# Designing a nanobody against the repressor CsiR

Our target is the HTH-type transcriptional repressor CsiR, from Mycobacteriales.

Target sequence: MSRTFRYRRLINELRANRSGHDQTSVLDGLRRAILEGAAPPGSMIPISEVADTYQISPIPVREALKTLVAEGLVNHRANGGYLVAQLTLPELREIYFTRGVLERAALAQAAALATPADLDRALAEHELLQQATIDGDARAFHLHSRRFHRALVVPCGMHRLLHMFEATWNLTEPFQVMRTVSASDQLQLHADHEAMITAVARRDTEGLLAVATTHHDRLESVIVAAAGQLDVIAET

Starting nanobody, numbered sequentially along the chain: EVQLVESGGGLVQTGDSLRLSCAASGSDFIIVTMAWFRQAPGKQRELVARVNIAGRAKYADFAKVRFTISRDTAKQTVYLQMSSLRPEDTAVYYCAVYRGLKEYWGQGTQVTVSS

Co-folded model of the target and the binder:
Amino acid sequence: MSRTFRYRRLINELRANRSGHDQTSVLDGLRRAILEGAAPPGSMIPISEVADTYQISPIPVREALKTLVAEGLVNHRANGGYLVAQLTLPELREIYFTRGVLERAALAQAAALATPADLDRALAEHELLQQATIDGDARAFHLHSRRFHRALVVPCGMHRLLHMFEATWNLTEPFQVMRTVSASDQLQLHADHEAMITAVARRDTEGLLAVATTHHDRLESVIVAAAGQLDVIAET
Amino acid sequence: EVQLVESGGGLVQTGDSLRLSCAASGSDFIIVTMAWFRQAPGKQRELVARVNIAGRAKYADFAKVRFTISRDTAKQTVYLQMSSLRPEDTAVYYCAVYRGLKEYWGQGTQVTVSS
């Protein structure tokens, strides 16, 4: 009975993904559910219940989990099953460092190439972020924070760089870190976003990179300070 | 701090046109989004139109056909061109801007449309 409660969010999310217009594989369904936080870091993936949900054997579920291990989203225990990957605080810092390096490189190119339409797409995500703060909608704030950053870097046109950038976001996404950001800190992050938007509009690459660095450092400091509250951060 | 000065209101006849303007000053940054709101006597303040730094405008349904919002980013000024005015457009018109979630409002300019 308590095991069934433990997996209820995951299973409900997997069923919702199957019942939409876009039928997904068990791999895509598991990845999406993990990234959305339906299976928090450190939780076990119940292979037989997943297989039952998809009406398939356990074999393709295990194959999907092996792929997720290769992606860094799942860990395989020697004597156990598969768990949503955990991170230590040093590993979290390393991922944020790597993401910051990739983001600044992408922004340098994007600032030179962004069109008014590109800028408008980033503004649309910023408006949704502002609405999420007004509504107290931590889930929407988390979602649109990532989409804002993506919208600013996409104009760089460097698809391999963008792929690596997205991979660094995927590694931290299951932790739902932006949901832990206080309303006070959200206001400062909104101001950072507006400074970045202004720099893009002015074609001010140096100013953009300076604001982006400050914004990244602010975000990392907030996440590190909250790390003990994130329950799912591994010790060591 | 951001300071907003509206102008261009007044008394006009049904069918007339008016152009409102609002100049923003005292900001270190270019304002990302600028908007016009209006408040008729006894009614709630309502959005008329807004325009962002990329030039995209959004309009309330009543404003879509008859009103045009525009901005001059170099002057940090937003305009509202109102045409085919009707008595129901009678209201105080307010300029608004946002920095983060902090709202800045002008004092408003009265528009009165007589029949």

Every structure and binding effect here is a computational prediction, and nothing is measured in the laboratory.

## Trial 1: Ile30→Leu/Ile53→Leu

We begin with the binder's isoleucines: Ile30, in CDR1, rests against target Thr198 and Arg202, and Ile53, in CDR2, against Ala201. The predicted effect of making both leucine is an improvement in binding, so this design becomes our reference, the best so far.

Leu30 keeps the same partners, while Leu53 adds target Thr198. Branching farther from the backbone may suit this helix surface, though we cannot credit either swap alone.

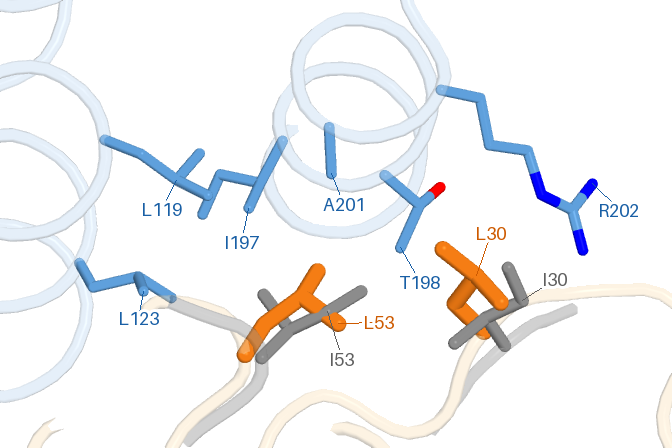
Ile30→Leu/Ile53→Leu near target Thr198, Ala201 and Arg202, with old side chains gray, new ones orange and target residues blue. In every panel, a dashed line is a polar contact in that particular model; the description keeps to bonds found in a majority of the models.

## Trial 2: Leu30→Tyr/Gly100→Arg

Leu30 lies against target Thr198 and Arg202, while Gly100, in CDR3, makes backbone hydrogen bonds to Gln130 and Glu194. Relative to the reference, these swaps leave the predicted association about the same, and we keep neither.

Tyr30 adds target Ala201 and a backbone hydrogen bond to Thr198, but Arg100 loses Gln130. Gains and losses may simply cancel.

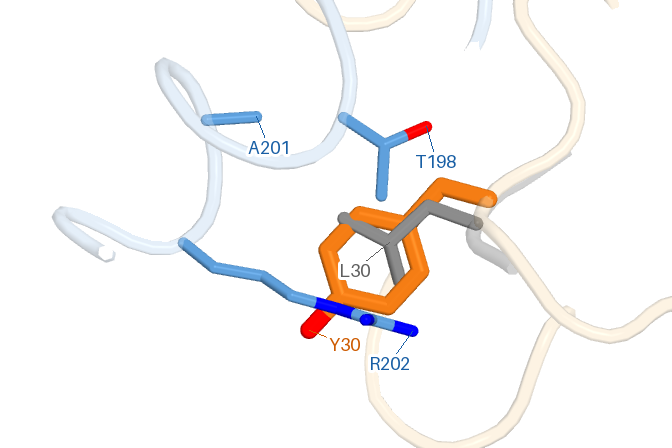
Leu30→Tyr beside target Thr198, Ala201 and Arg202.

## Trial 3: Arg56→Trp

In CDR2, Arg56 leans on target Asp120 and forms a salt bridge with it. So, the tryptophan variant versus the reference: it is predicted to bind far more weakly, and Arg56 stays.

No reliable bound arrangement emerges, so we have no new contacts to read. Presumably a bulky, neutral ring cannot replace the positive charge that complements the aspartate.

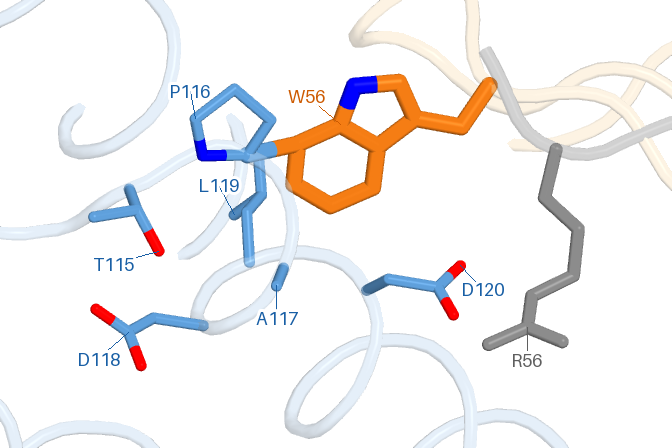
Arg56→Trp beside the target stretch from Thr115 to Asp120.

## Trial 4: Phe29→Leu/Asn52→Glu

Phe29, in CDR1, only grazes target Thr198 and Arg202. Asn52, in CDR2, hydrogen-bonds to Asp120 and sits against Leu123. The variant's predicted affinity comes out far behind the reference, which stands.

Its placement on the target is uncertain. Glu52 would bring a negative charge near target Asp120 and Glu127, making repulsion plausible, but Leu29 may contribute too.

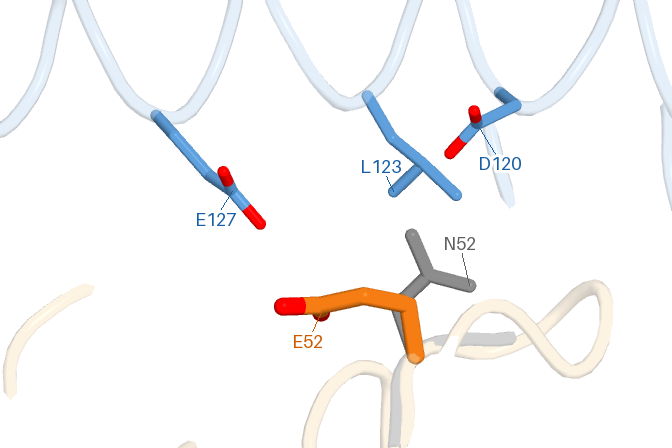
Asn52→Glu near target Asp120, Leu123 and Glu127, with the variant laid onto the earlier design's pose.

## Trial 5: Asn52→Tyr/Leu101→Ile

Here the same asparagine changes along with Leu101, which nestles from CDR3 among target Gln130, Thr133, Ile134 and Leu187. The variant is predicted to associate far less readily than the reference, and we set it aside.

Again we have no trustworthy complex. Tyrosine may be too large to bond with target Asp120 as asparagine does, but this trial cannot separate the swaps.

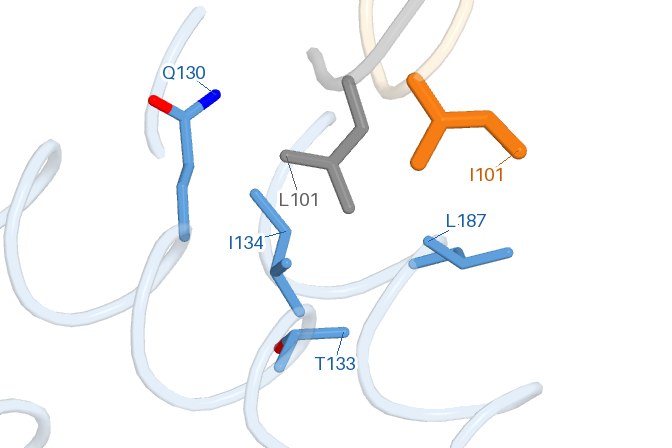
Leu101→Ile among target Gln130, Thr133, Ile134 and Leu187, with the variant overlaid on the earlier design's pose.

## Trial 6: Tyr98→Arg

Now consider Tyr98, a CDR3 residue with no consistent target contact. With arginine there, predicted affinity improves greatly over the reference, and we carry the swap forward.

Yet Arg98 merely brushes target Gln130 and Ile134, which hardly explains the gain. Elsewhere, binder Phe29 gains Ala195, Val32 gains Leu123, and Leu30's backbone bonds to Thr198, although Leu53 leaves Thr198. Arginine may help the loops settle, or complement this acidic face from a distance.

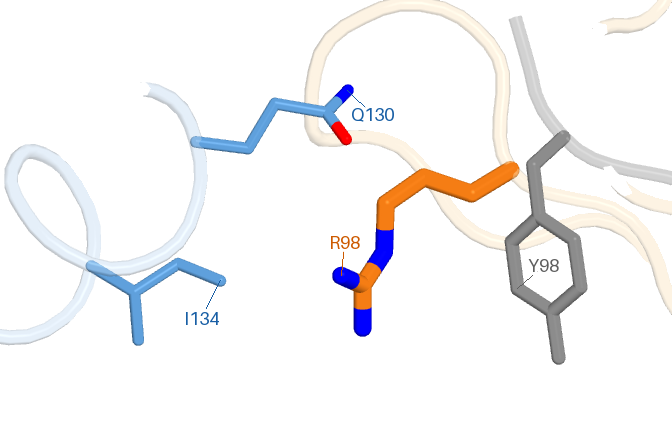
Tyr98→Arg near target Gln130 and Ile134.

## Trial 7: Ala54→Val/Gly100→Ala

Ala54, in CDR2, touches target Leu119 and Asp120, and Gly100's backbone bonds to Gln130 and Glu194. The computed effect of enlarging both is an improvement in binding, giving us a new reference.

Val54 adds target Leu123. Ala100 keeps the Glu194 bond and trades Gln130 for contact with His190 and Ala191, while binder Leu53 eases off Ala201. Small nonpolar additions probably fill spare room, though their shares are unknown.

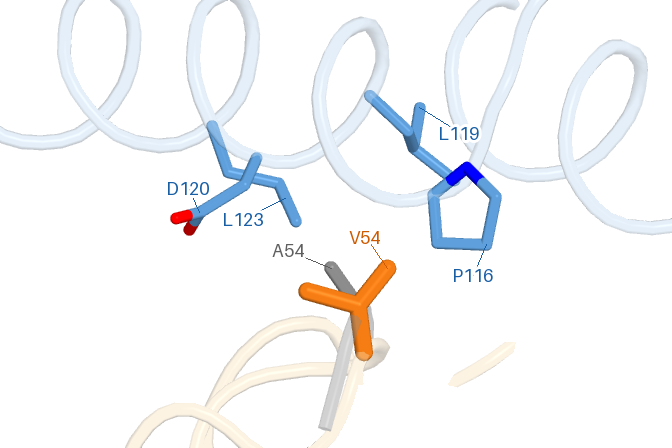
Ala54→Val beside target Pro116, Leu119, Asp120 and Leu123.

## Trial 8: Leu53→Ala/Val54→Asn

Leu53 now only skims target Leu119, Leu123, Ile197 and Ala201, while Val54 presses on Leu119, Asp120 and Leu123. Relative to the reference, this pair greatly weakens the predicted association, so we drop it.

Asn54 hydrogen-bonds to target Asp120 and the Pro116 backbone but leaves both leucines. Ala53 falls short of Ile197 and Ala201, and CDR1 contacts rearrange. The new polar bonds apparently cannot repay the lost hydrophobic contact.

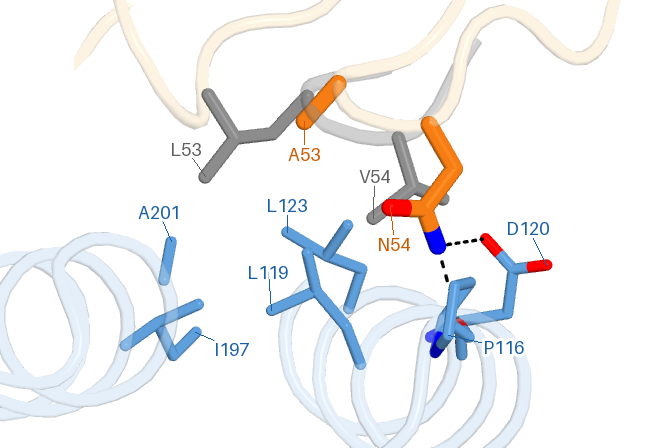
Leu53→Ala/Val54→Asn near target Pro116, Leu119, Asp120, Leu123, Ile197 and Ala201.

## Trial 9: Val54→Met

This time Val54 changes alone, from its seat on target Leu119, Asp120 and Leu123. So, methionine versus the reference: the variant is expected to bind more weakly, and valine stays.

Met54 keeps those partners and adds Pro116, while binder Arg99 loses a salt bridge to target Glu194. The contacts give no clear explanation; perhaps a long, flexible chain costs more to hold in place.

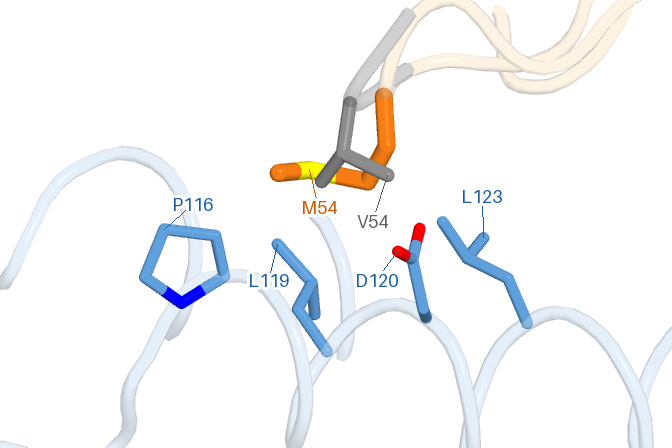
Val54→Met beside target Pro116, Leu119, Asp120 and Leu123.

## Trial 10: Asp28→Ser/Arg56→Met

Asp28, in CDR1, makes a backbone hydrogen bond to target Arg202, and Arg56 pairs with Asp120. The variant's modelled affinity comes out far behind the reference, and both swaps are discarded.

The nanobody sits differently, with Ser28 making no lasting contact and Met56 lying against target Pro116 and Leu119. As with tryptophan, losing the Asp120 salt bridge is a likely cause, although Ser28 may share responsibility.

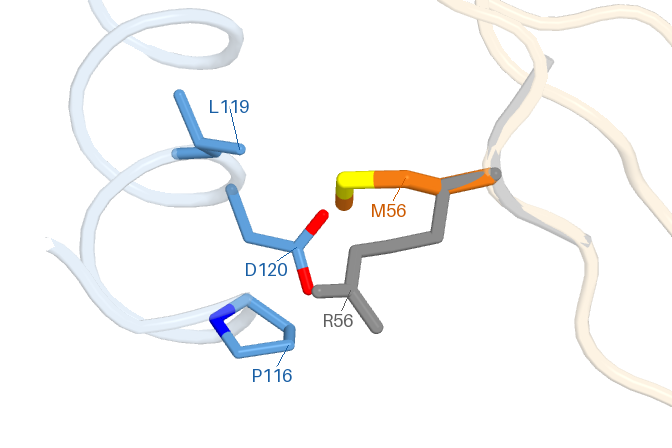
Arg56→Met near target Pro116, Leu119 and Asp120, with the old binder laid onto the new pose.

## Trial 11: Phe29→Ile/Val32→Pro

Within CDR1, Phe29 rests on target Ala195 and Thr198, and Val32 on Leu123, Glu194 and Ile197. This variant is predicted to associate more readily than the reference and takes its place.

Ile29 keeps the same partners, Pro32 retains only Glu194, and binder Arg99 loses its salt bridge to that glutamate. Contacts do not account for the gain. Proline may stiffen the loop in a useful shape, or isoleucine may fit better.

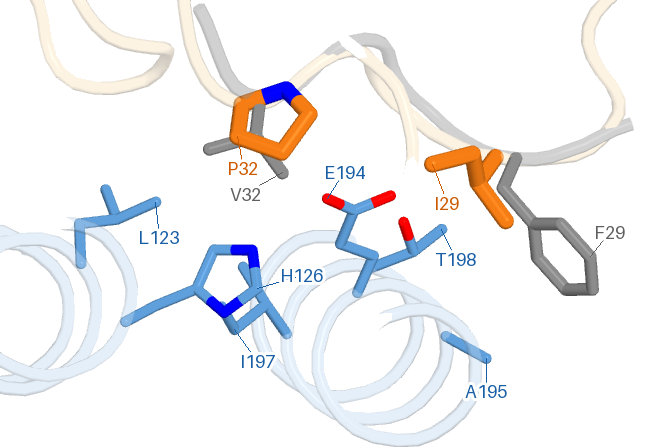
Phe29→Ile/Val32→Pro near target Leu123, Glu194, Ala195, Ile197 and Thr198.

## Trial 12: Arg50→Glu/Asn52→His

In CDR2, Arg50 forms a salt bridge with target Glu127, while Asn52 engages Asp120 and Leu123. With these swaps, predicted affinity is diminished versus the reference, so we keep the originals.

Glu50 finds no steady partner, and His52 hydrogen-bonds to target Glu127 instead of Asp120. Binder Val54 and Arg56 also lose some contact. Reversing a charge and redirecting a hydrogen bond probably loosens this loop's hold on the acidic patch.

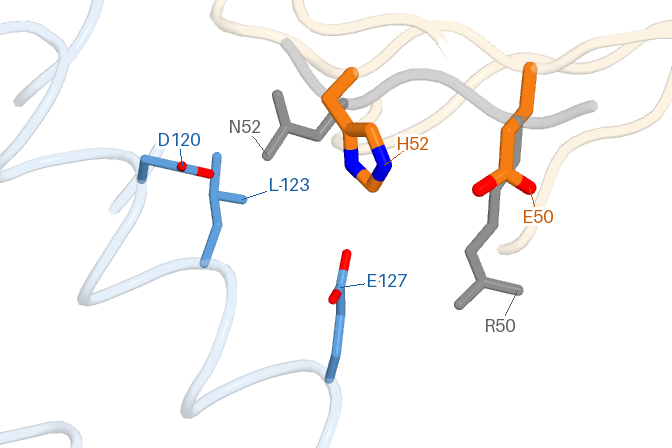
Arg50→Glu/Asn52→His near target Asp120, Leu123 and Glu127.

## Trial 13: Arg99→His

Arg99, in CDR3, now makes only glancing contact with target Glu194. The predicted effect of histidine on binding is about neutral, and the reference stands.

His99 hydrogen-bonds to Glu194 and binder Leu53 gains Leu119, but Ile29 loses Thr198. A full positive charge seems unnecessary at this position.

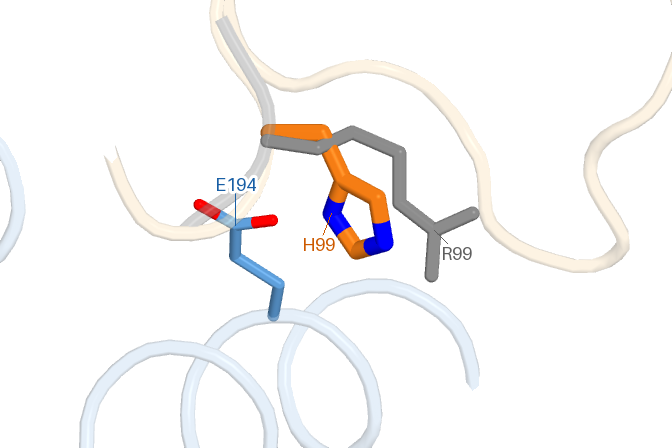
Arg99→His beside target Glu194.

## Trial 14: Leu30→Tyr/Leu101→Ile

Leu30 contacts target Thr198 and Arg202, while Leu101 sits among Gln130, Thr133, Ile134, Leu187 and His190. Relative to the reference, these swaps scarcely alter the predicted association, and neither is adopted.

Tyr30 again adds target Ala201. Ile101 loses His190, and binder Ala100 loses His190 and Ala191, while Arg99 regains its salt bridge. Isoleucine appears tolerable here, which points toward Tyr52 as the trouble in trial 5, although the surrounding design has changed.

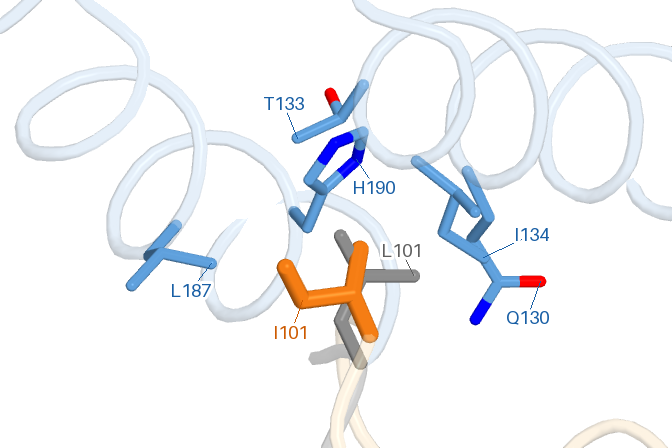
Leu101→Ile among target Gln130, Thr133, Ile134, Leu187 and His190.

## Trial 15: Asp28→Tyr/Arg99→Gly

Both binder residues touch the target only lightly, Asp28 at Arg202 and Arg99 at Glu194. So, this variant versus the reference: it is predicted to bind far more weakly, and we leave it behind.

No dependable pose emerges. Tyr28 removes a charge complementary to target Arg202, and Gly99 may make CDR3 too flexible; either could matter.

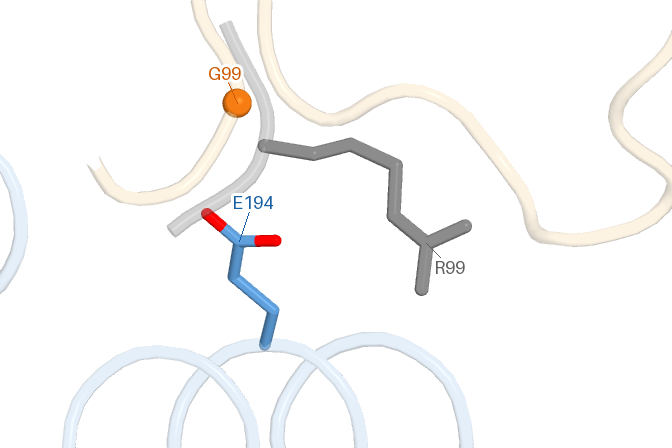
Arg99→Gly beside target Glu194.

## What this target wants from a binder

The best design is the one from trial 11, carrying Phe29→Ile/Ile30→Leu/Val32→Pro/Ile53→Leu/Ala54→Val/Tyr98→Arg/Gly100→Ala. It is predicted to bind far better than the start, with a confidently modelled interface.

Final sequence: EVQLVESGGGLVQTGDSLRLSCAASGSDILIPTMAWFRQAPGKQRELVARVNLVGRAKYADFAKVRFTISRDTAKQTVYLQMSSLRPEDTAVYYCAVRRALKEYWGQGTQVTVSS

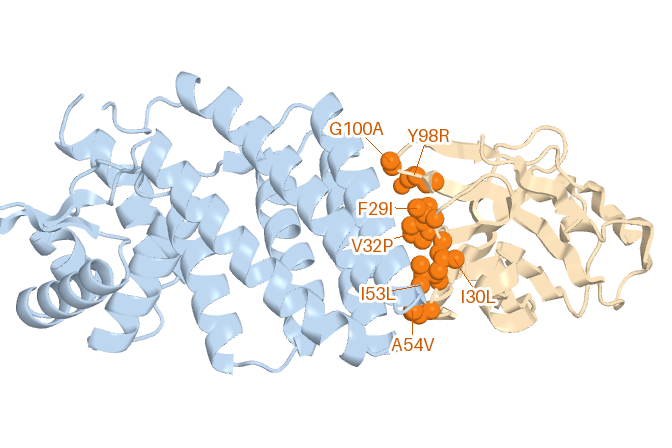
The final complex, with the target pale blue, the binder pale orange and side chains that differ from the start as orange spheres.

The predictions favor charge complementarity in CDR2: binder Arg50 facing target Glu127, and Arg56 and compact, polar Asn52 facing Asp120. Beside these, they favor modest hydrophobic side chains, Leu53 and Val54, over the target's Leu119 and Leu123 patch.

In CDR1, they favor nonpolar Ile29, Leu30 and Pro32 along the target helix from Glu194 to Arg202. In CDR3, they favor small Ala100, its backbone bonded to target Glu194, and a branched hydrophobic residue at 101 against Ile134 and Leu187. Binder Arg98 brings a large predicted gain despite little direct contact.

The predictions argue against losing Arg56 or lengthening Val54 to methionine. With less certainty, since the swaps come in pairs, they discourage acidic residues at binder positions 50 and 52, bulk at 52, a polar residue at 54, glycine at 99 and replacing Asp28. Extra contacts alone do not ensure better predicted binding.